# Reading an antibody interface with a helix-turn-helix regulator

The target is a helix-turn-helix transcriptional regulator from Actinomycetes, or possibly one domain of it: MKATRVTNTIRAQRFAHGEMTQAELARRIGVSRQTVIAIEQGRYSPSLEMAFQIAQVFGVPLDSVFQYAAARTGGSDSDDTSNGNGNGTGTGTEGEVT

The starting binder is an antibody Fv: VH: QVQLQESGPGLVKPSETLSLTCTVSGFSASDYDVHWVRQAPGKGLEWLGVIDTELETDYNTPFTSRLTISVDTSKNQFSLKLSSVTAADTAVYYCARELGGDIPHWGQGTLVTVSS VL: EIVLTQSPDFQSVTPKEKVTITCRASQSVFDLLHWYQQKPDQSPKLLIKHADELASGIPSRFSGSGSGTDFTLTINSLEAEDAATYYCQQIFSNPLTFGQGTKLEIK

Backbone model:
């Protein structure tokens, strides 16, 4: 599985929403608990539709749940700071900082 | 070293309850999901169900009325009970530990034969 | 429930040949598919996780590919010890399901 530069706040959102379990979130979006674990850990990037389903479970905008790090490594993403690559994350799931 | 070991009676009579124990070592039973899978002789693998770290269970549809998976964290043991067994329940039964969505650690399996 | 159909059911193979086994899912499971090897009288052994990641300790002659509904397990240079039954498993939705298995024998 390829590490993703999409980060998420699903764990925080679950706790803010009645301390929802991973199993309950999985039931609401029609997947296994293993799928929710993989998403939370950044090992699996959900489809766009699933990402919206998760945001809808929490009643928040998509970008309150999922963010795209401007991190590095073979990535085609770069800030407007010339060609210096943010380092921070070789292959981390969450490595961007401001 | 992570280890899982299934145990229980090798022979169960039809209509009775099959009871198995999975004793684990190298990890706390409270910290990881454990799956049960069975395999009838000469057949493929069949997922039975799982108990998660929040003690929630999910069972494969044909077993929802007959299967109970539980854990005793003080004994580091998981249990499986399957009621009203028939010859179709003859199989090797495995417990397996999930690690981050993967299932890499399996017990050796225990054969249960359902026969008069 | 998601049905996984493997192909072929059975294959007789010569050492050092390349072997390809396929697994087709009845609906998309994305990359949430594992491959297992099972030798006679042994428990299943995880080979490939998440479609294409080698599990710990697995020789590099094994590889996996695919996403969505179509997946492939490849053994690039078969060794005698690779004679076994191979299963795919989807972990996308409950109930978790396995393919029916592909048995490889050595000629």
């Amino acid at each position: 599985m390829k590490a993703t530069r999409v980060t998420n706040t699903i764990r925080a959102q679950r706790f803010a929403h009645g301390e929802m379990t991973q199993a309950e979130l999985a039931r609401r979006i029609g997947v296994s608990r293993q799928t929710v674990i993989a998403i939370e850990q950044g090992r699996y990037s959900p489809s766009l539709e699933m990402a919206f389903q998760i945001a809808q479970v929490f009643g928040v905008p998509l970008d309150s749940v999922f963010q795209y790090a401007a991190a590095r490594t073979g990535g085609s993403d770069s800030d407007d700071t010339s060609n210096g690559n943010g380092n921070g994350t070789g292959t981390g799931t969450e490595g961007e900082v401001t | 070293q992570v280890q899982l070991q299934e145990s229980g009676p090798g022979l169960v009579k039809p209509s009775e309850t099959l009871s198995l124990t999975c004793t684990v070592s190298g990890f706390s039973a409270s910290d990881y999901d454990v799956h049960w899978v069975r395999q009838a002789p000469g057949k493929g693998l069949e997922w039975l169900g799982v108990i998660d770290t929040e003690l929630e269970t999910d069972y494969n549809t044909p077993f929802t009325s007959r299967l109970t998976i539980s854990v005793d964290t003080s004994k580091n043991q998981f249990s499986l009970k399957l009621s009203s067994v028939t010859a179709a329940d003859t199989a090797v039964y495995y417990c397996a530990r999930e690690l981050g969505g993967d299932i890499p650690h399996w017990g050796q399996g225990t054969l249960v034969t359902v026969s008069s | 429930e998601i049905v996984l159909t493997q192909s072929p059911d059975f294959q007789s193979v010569t050492p050092k040949e390349k072997v390809t086994i396929t697994c087709r899912a009845s609906q998309s499971v994305f990359d949430l598919l594992h491959w297992y090897q099972q030798k006679p009288d042994q428990s299943p052994k995880l080979l490939i996780k998440h479609a294409d990641e080698l599990a710990s300790g697995i020789p590099s002659r094994f590889s996996g590919s695919g996403s969505g509904t179509d997946f492939t397990l490849t053994i690039n240079s078969l060794e005698a010890e690779d004679a076994a039954t191979y299963y795919c498993q989807q972990i996308f939705s409950n109930p978790l399901t396995f393919g029916q298995g592909t048995k490889l024998e050595i000629k």

Numbering is sequential along each chain shown. Binder residues are marked heavy or light, and all others belong to the target. Structures and changes in binding alike come from computation rather than laboratory measurement.

The site includes a helix carrying R33, Q34 and T35, the loop residues V31 and S32 just before it, and a loop carrying R43 and Y44. At the start, acidic heavy-chain residues meet R33 and Q34, while the light chain covers V31, S32, T35 and Y44.

## The light-chain loops at target Y44 and S32

Q: What happens when light D31I replaces an acid in CDR-L1 with a branched hydrocarbon?

A: The mutant is more likely to bind, by the model, and becomes the best design so far. The aspartate only grazes target Y44, whereas isoleucine rests against M1, R43 and Y44. A nonpolar side chain probably suits the tyrosine ring and the arginine's carbon stem.

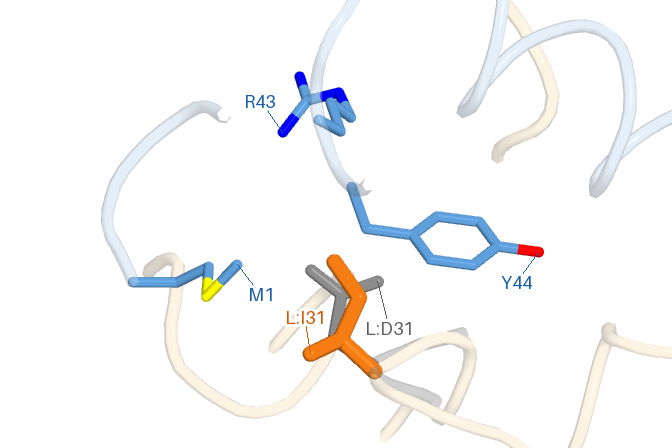
Light D31I beside target M1, R43 and Y44, with the old binder overlaid on the new pose, the old side chain gray, the new one orange and target residues blue. In every panel, a dashed line is a polar contact in that particular model; some don't hold up in repeat predictions, and the text doesn't count them.

Q: How do two histidines fare, heavy G100H and light N94H?

A: They are predicted to be damaging and are not kept. Heavy position 100 still just brushes target I37, and light position 94 still lies against S32. These contacts do not explain the decline.

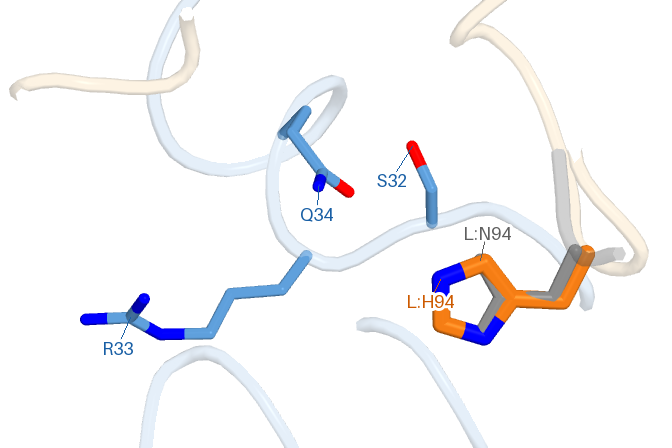
Light N94H with target S32, R33 and Q34.

Q: What about light L32I with light F92Y?

A: By the model, this mutant is less likely to bind, so it is set aside. Isoleucine keeps target Y44 but loses T35, while tyrosine preserves the phenylalanine's contacts. Light K49 also ends up near the similarly charged R43. Lost packing or repulsion could contribute, but neither substitution is tested alone.

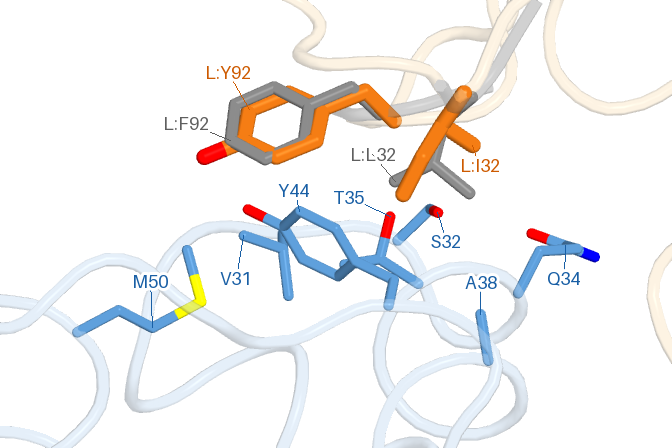
Light L32I and F92Y among target V31, T35, Y44 and M50.

Q: What follows from making two positions polar, with light F30D and light L96S?

A: The pair is predicted to be advantageous and joins light D31I in the best design so far. Aspartate retains the phenylalanine's packing against target Y44 and adds a hydrogen bond to it. Serine gives up the leucine's faint contacts with S32 and Q34. The new bond is a plausible cause, though the serine may matter too.

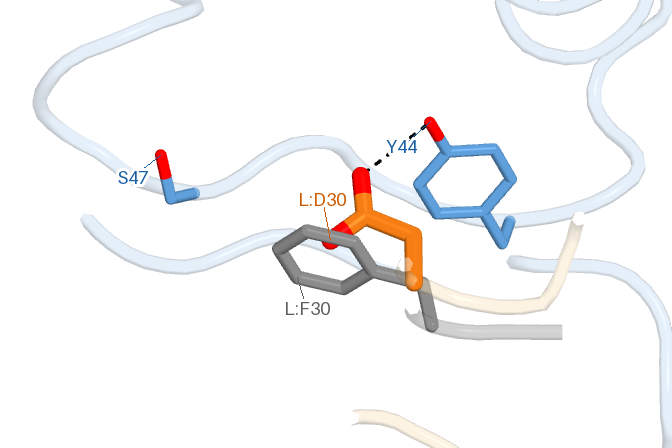
Light F30D beside target Y44 and S47.

Q: How does heavy E54S combine with light I31F?

A: Binding becomes far less likely, by the model, and both are dropped. Serine loses a marginal contact with target T21. Phenylalanine touches M1 and Y44 but lacks the isoleucine's packing against R43. The ring may fit this spot poorly, even though the backbone of heavy G100 gains a hydrogen bond to R43.

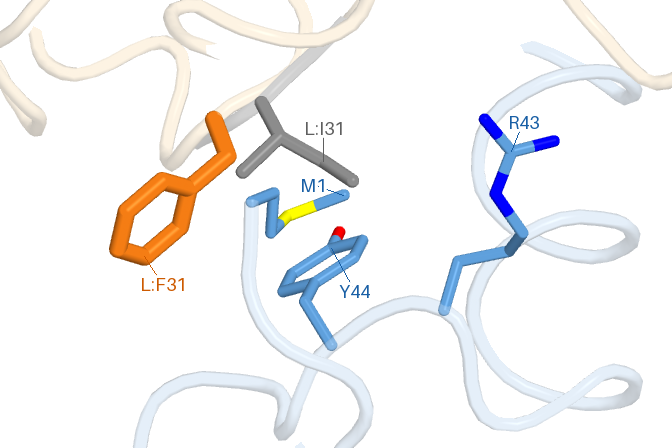
Light I31F with target M1, R43 and Y44.

## The helix at target Q34 and its surroundings

Q: What do heavy H35S and heavy E98H do together?

A: They are predicted to be tolerated, with no clear change, so the best design so far stands. Serine loses a faint touch on target Q34. Histidine at heavy position 98 gives up the glutamate's salt bridge to R33 but still packs against Q34 and hydrogen-bonds to it. That salt bridge therefore seems dispensable.

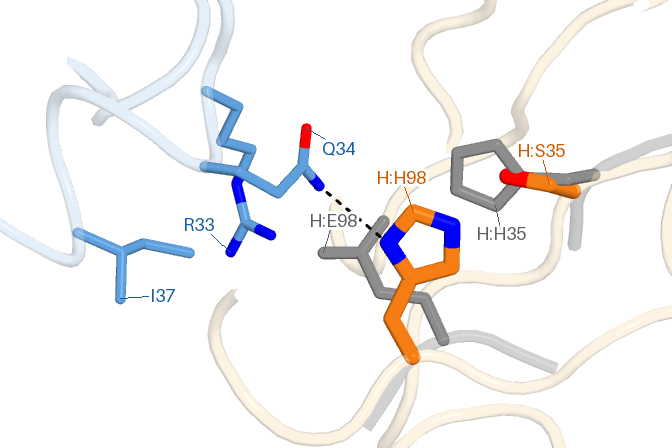
Heavy H35S and E98H near target R33, Q34 and I37.

Q: What if light I31F is paired with light F92Y?

A: The combination is predicted to be severely damaging and is discarded. Tyrosine again keeps the contacts of light position 92. Phenylalanine at light position 31 reaches only target M1, leaving both R43 and Y44, which makes it the likelier culprit.

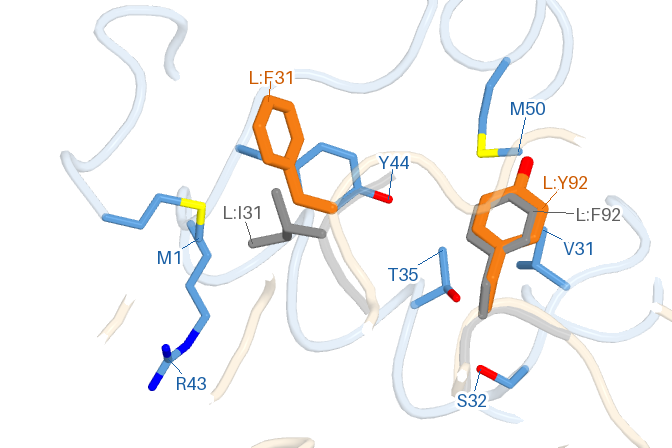
Light I31F and F92Y with target M1, V31, T35, R43, Y44 and M50.

Q: How do the smaller side chains of light L32S and light F92V fare?

A: This mutant is far less likely to bind, by the model, and goes no further. Before the change, leucine contacts target T35, A38 and Y44, and phenylalanine covers V31, T35 and M50. The model cannot place the mutant reliably, so its contacts are unknown. Losing so much nonpolar surface is a reasonable explanation.

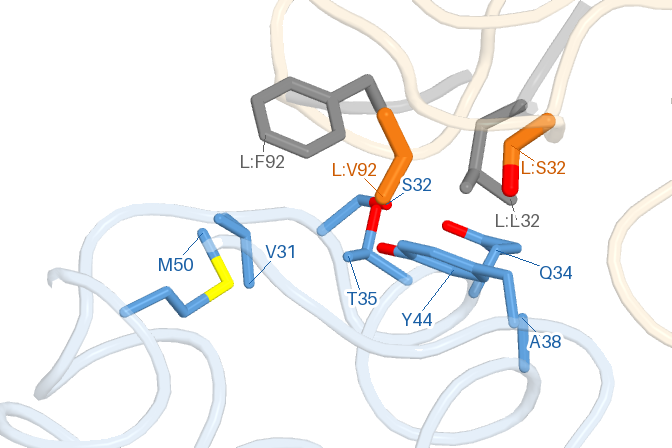
Light L32S and F92V, overlaid on the earlier design's pose, near target V31, T35, A38, Y44 and M50.

Q: What does heavy E98A do on its own?

A: Alanine is predicted to be damaging, so glutamate stays. The salt bridge to target R33 and the hydrogen bond to Q34 disappear, leaving only a glancing touch on Q34. The binder shifts, and although heavy D33 and heavy D52 form new bonds, light L32 loses T35. Together with the histidine mutant, this suggests that heavy position 98 needs to engage Q34.

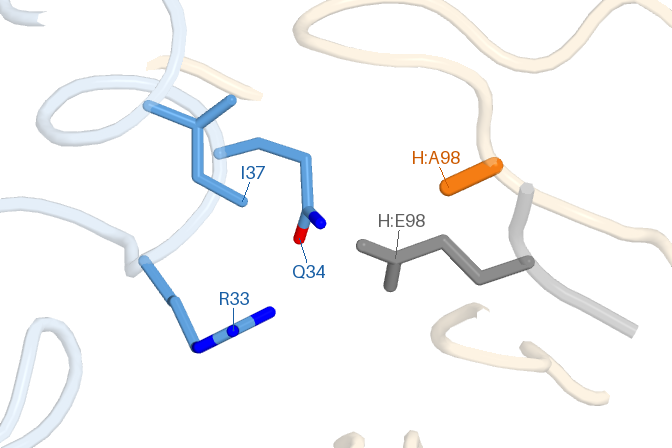
Heavy E98A beside target R33, Q34 and I37.

Q: What comes of placing a ring beside target Q34 with light I91Y?

A: The model makes this mutant less likely to bind, and isoleucine is retained. Both residues lie against Q34 and hydrogen-bond to S32 through the backbone, and tyrosine adds a backbone bond to T35. Nothing in these contacts accounts for the loss.

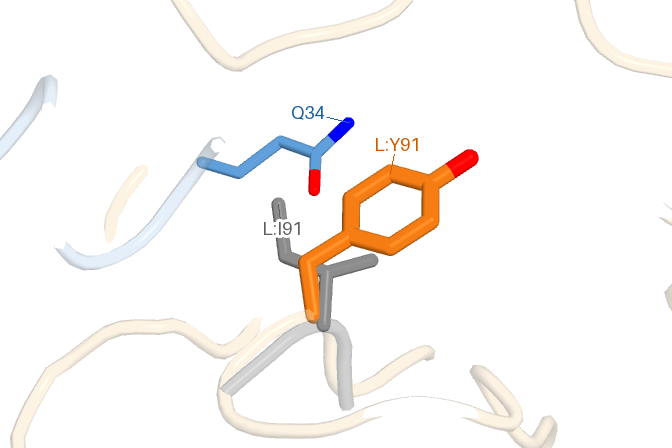
Light I91Y next to target Q34.

Q: How does CDR-L3 respond to light F92I and light S93R?

A: The substitutions are predicted to be damaging and are left behind. Isoleucine keeps the backbone hydrogen bonds to target S32 and T35 but loses the packing against V31, T35 and M50. Arginine reaches further than serine, bonding to the G30 backbone and resting on V31, while heavy E98 loses its hydrogen bond to Q34. The new contacts apparently fail to offset the losses.

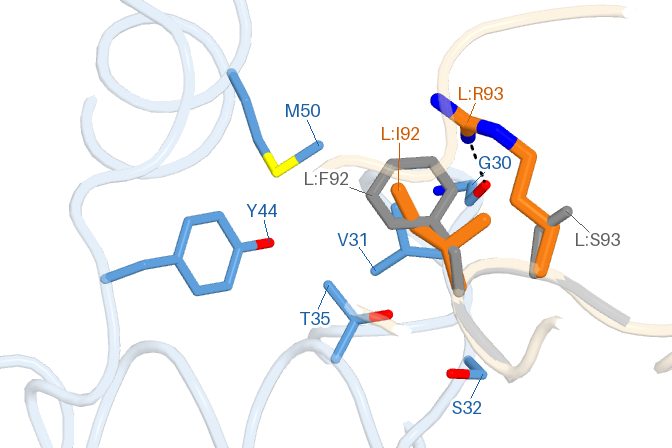
Light F92I and S93R with target G30, V31, S32, T35 and M50.

Q: What about neighboring aspartates in CDR-H3, heavy E98D and heavy L99D?

A: This mutant is more likely to bind, by the model, and is now the best design so far. Heavy D98 loses the salt bridge to target R33 but keeps its packing and hydrogen bond with Q34, and heavy D33 gains a bond to Q34 as well. Heavy position 99 has no stable target contact before or after. Fuller engagement of Q34 may explain the gain, but the credit belongs to the pair.

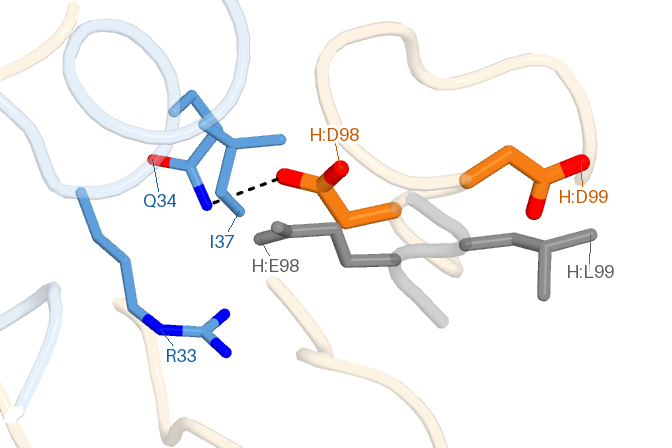
Heavy E98D and L99D near target R33, Q34 and I37.

## Across the site, from target M50 to T21

Q: What happens with light L32I and light F92L, which keep both positions nonpolar?

A: The exchange is predicted to be strongly damaging and is not adopted. Light position 32 still contacts target Y44, and light L92 keeps V31 and T35 but misses M50. The binder shifts, gaining bonds to R43 and S47 while losing those from heavy D98 to Q34 and light D30 to Y44. Shape seems to matter here as well as hydrophobicity.

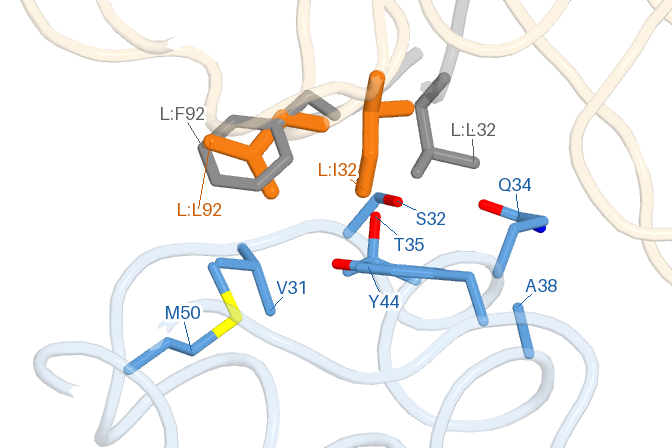
Light L32I and F92L among target V31, T35, Y44 and M50.

Q: What is the effect of heavy D33H with light I31F?

A: By the model, binding is much less likely, so neither is carried forward. Histidine lies against target Q34 and I37 but lacks the aspartate's salt bridge to R33 and hydrogen bond to Q34. Phenylalanine meets S47 instead of R43 and Y44. In the shifted pose heavy D98 also loses Q34, so disruption on both chains probably contributes.

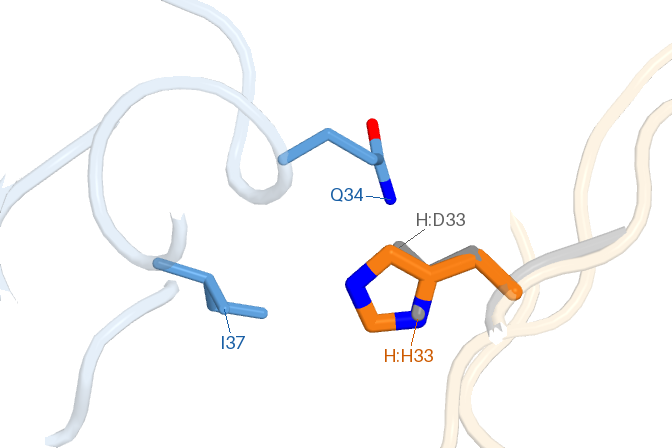
Heavy D33H beside target Q34 and I37, with the old binder overlaid on the new pose.

Q: How do two aromatic residues fare in CDR-L1, light D30Y and light I31W?

A: They are predicted to be highly damaging, and the best design so far is unchanged. Tyrosine contacts target Y44 and S47 without the aspartate's hydrogen bond. Tryptophan keeps Y44 but trades R43 for K2, and light L32 loses Y44. The large rings may crowd this loop.

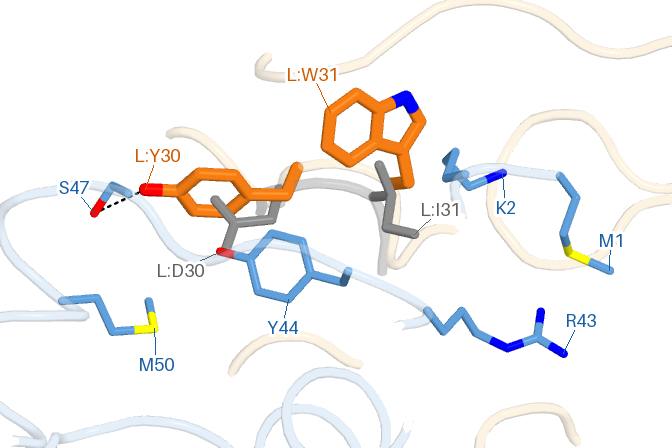
Light D30Y and I31W with target K2, R43, Y44 and S47.

Q: What does shortening an acid with heavy E54D do?

A: It is predicted to be tolerated, with essentially no change, and glutamate remains. Packing against target T21 fades to a slight touch, which suggests that this contact contributes little.

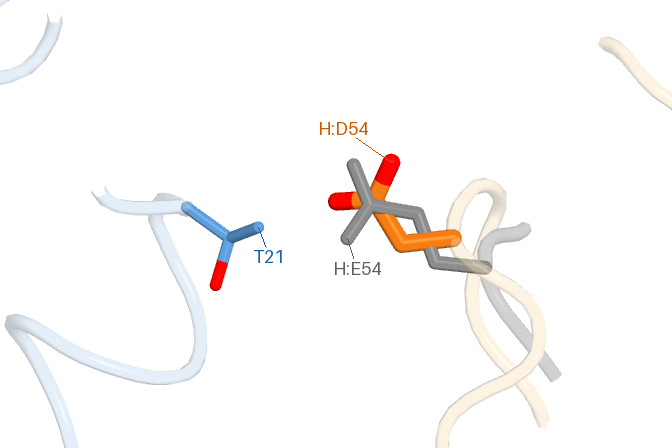
Heavy E54D beside target T21.

## The interface as a whole

The best design overall carries light F30D, D31I and L96S with heavy E98D and L99D. Its interface is confidently predicted, and by the model it is far more likely to bind than the start.

Its sequence is: VH: QVQLQESGPGLVKPSETLSLTCTVSGFSASDYDVHWVRQAPGKGLEWLGVIDTELETDYNTPFTSRLTISVDTSKNQFSLKLSSVTAADTAVYYCARDDGGDIPHWGQGTLVTVSS VL: EIVLTQSPDFQSVTPKEKVTITCRASQSVDILLHWYQQKPDQSPKLLIKHADELASGIPSRFSGSGSGTDFTLTINSLEAEDAATYYCQQIFSNPSTFGQGTKLEIK

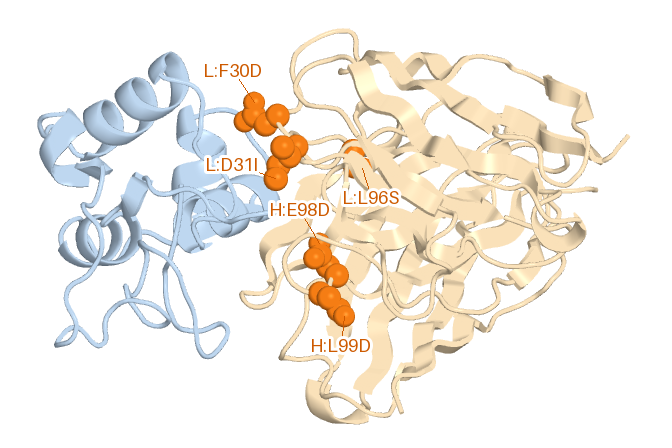
The whole final complex, with the target pale blue, the binder pale orange and side chains that differ from the start as orange spheres.

At target R43 and Y44, the predictions favor isoleucine at light position 31, flanked by a hydrogen-bonding aspartate at light 30 and leucine at light 32. Over V31, T35 and M50 they favor light F92, with light I91 beside it and backbone bonds from both to S32. At Q34 they favor a side chain that can hydrogen-bond at heavy position 98, best of all aspartate paired with heavy D99, while heavy D33 supplies the salt bridge to R33. Heavy position 54 accepts either acid.

The predictions argue against alanine at heavy 98 and tyrosine at light 91. They also disfavor aromatic rings at light 31 and the tested replacements of light L32, light F92 and heavy D33, though that evidence comes entirely from paired substitutions.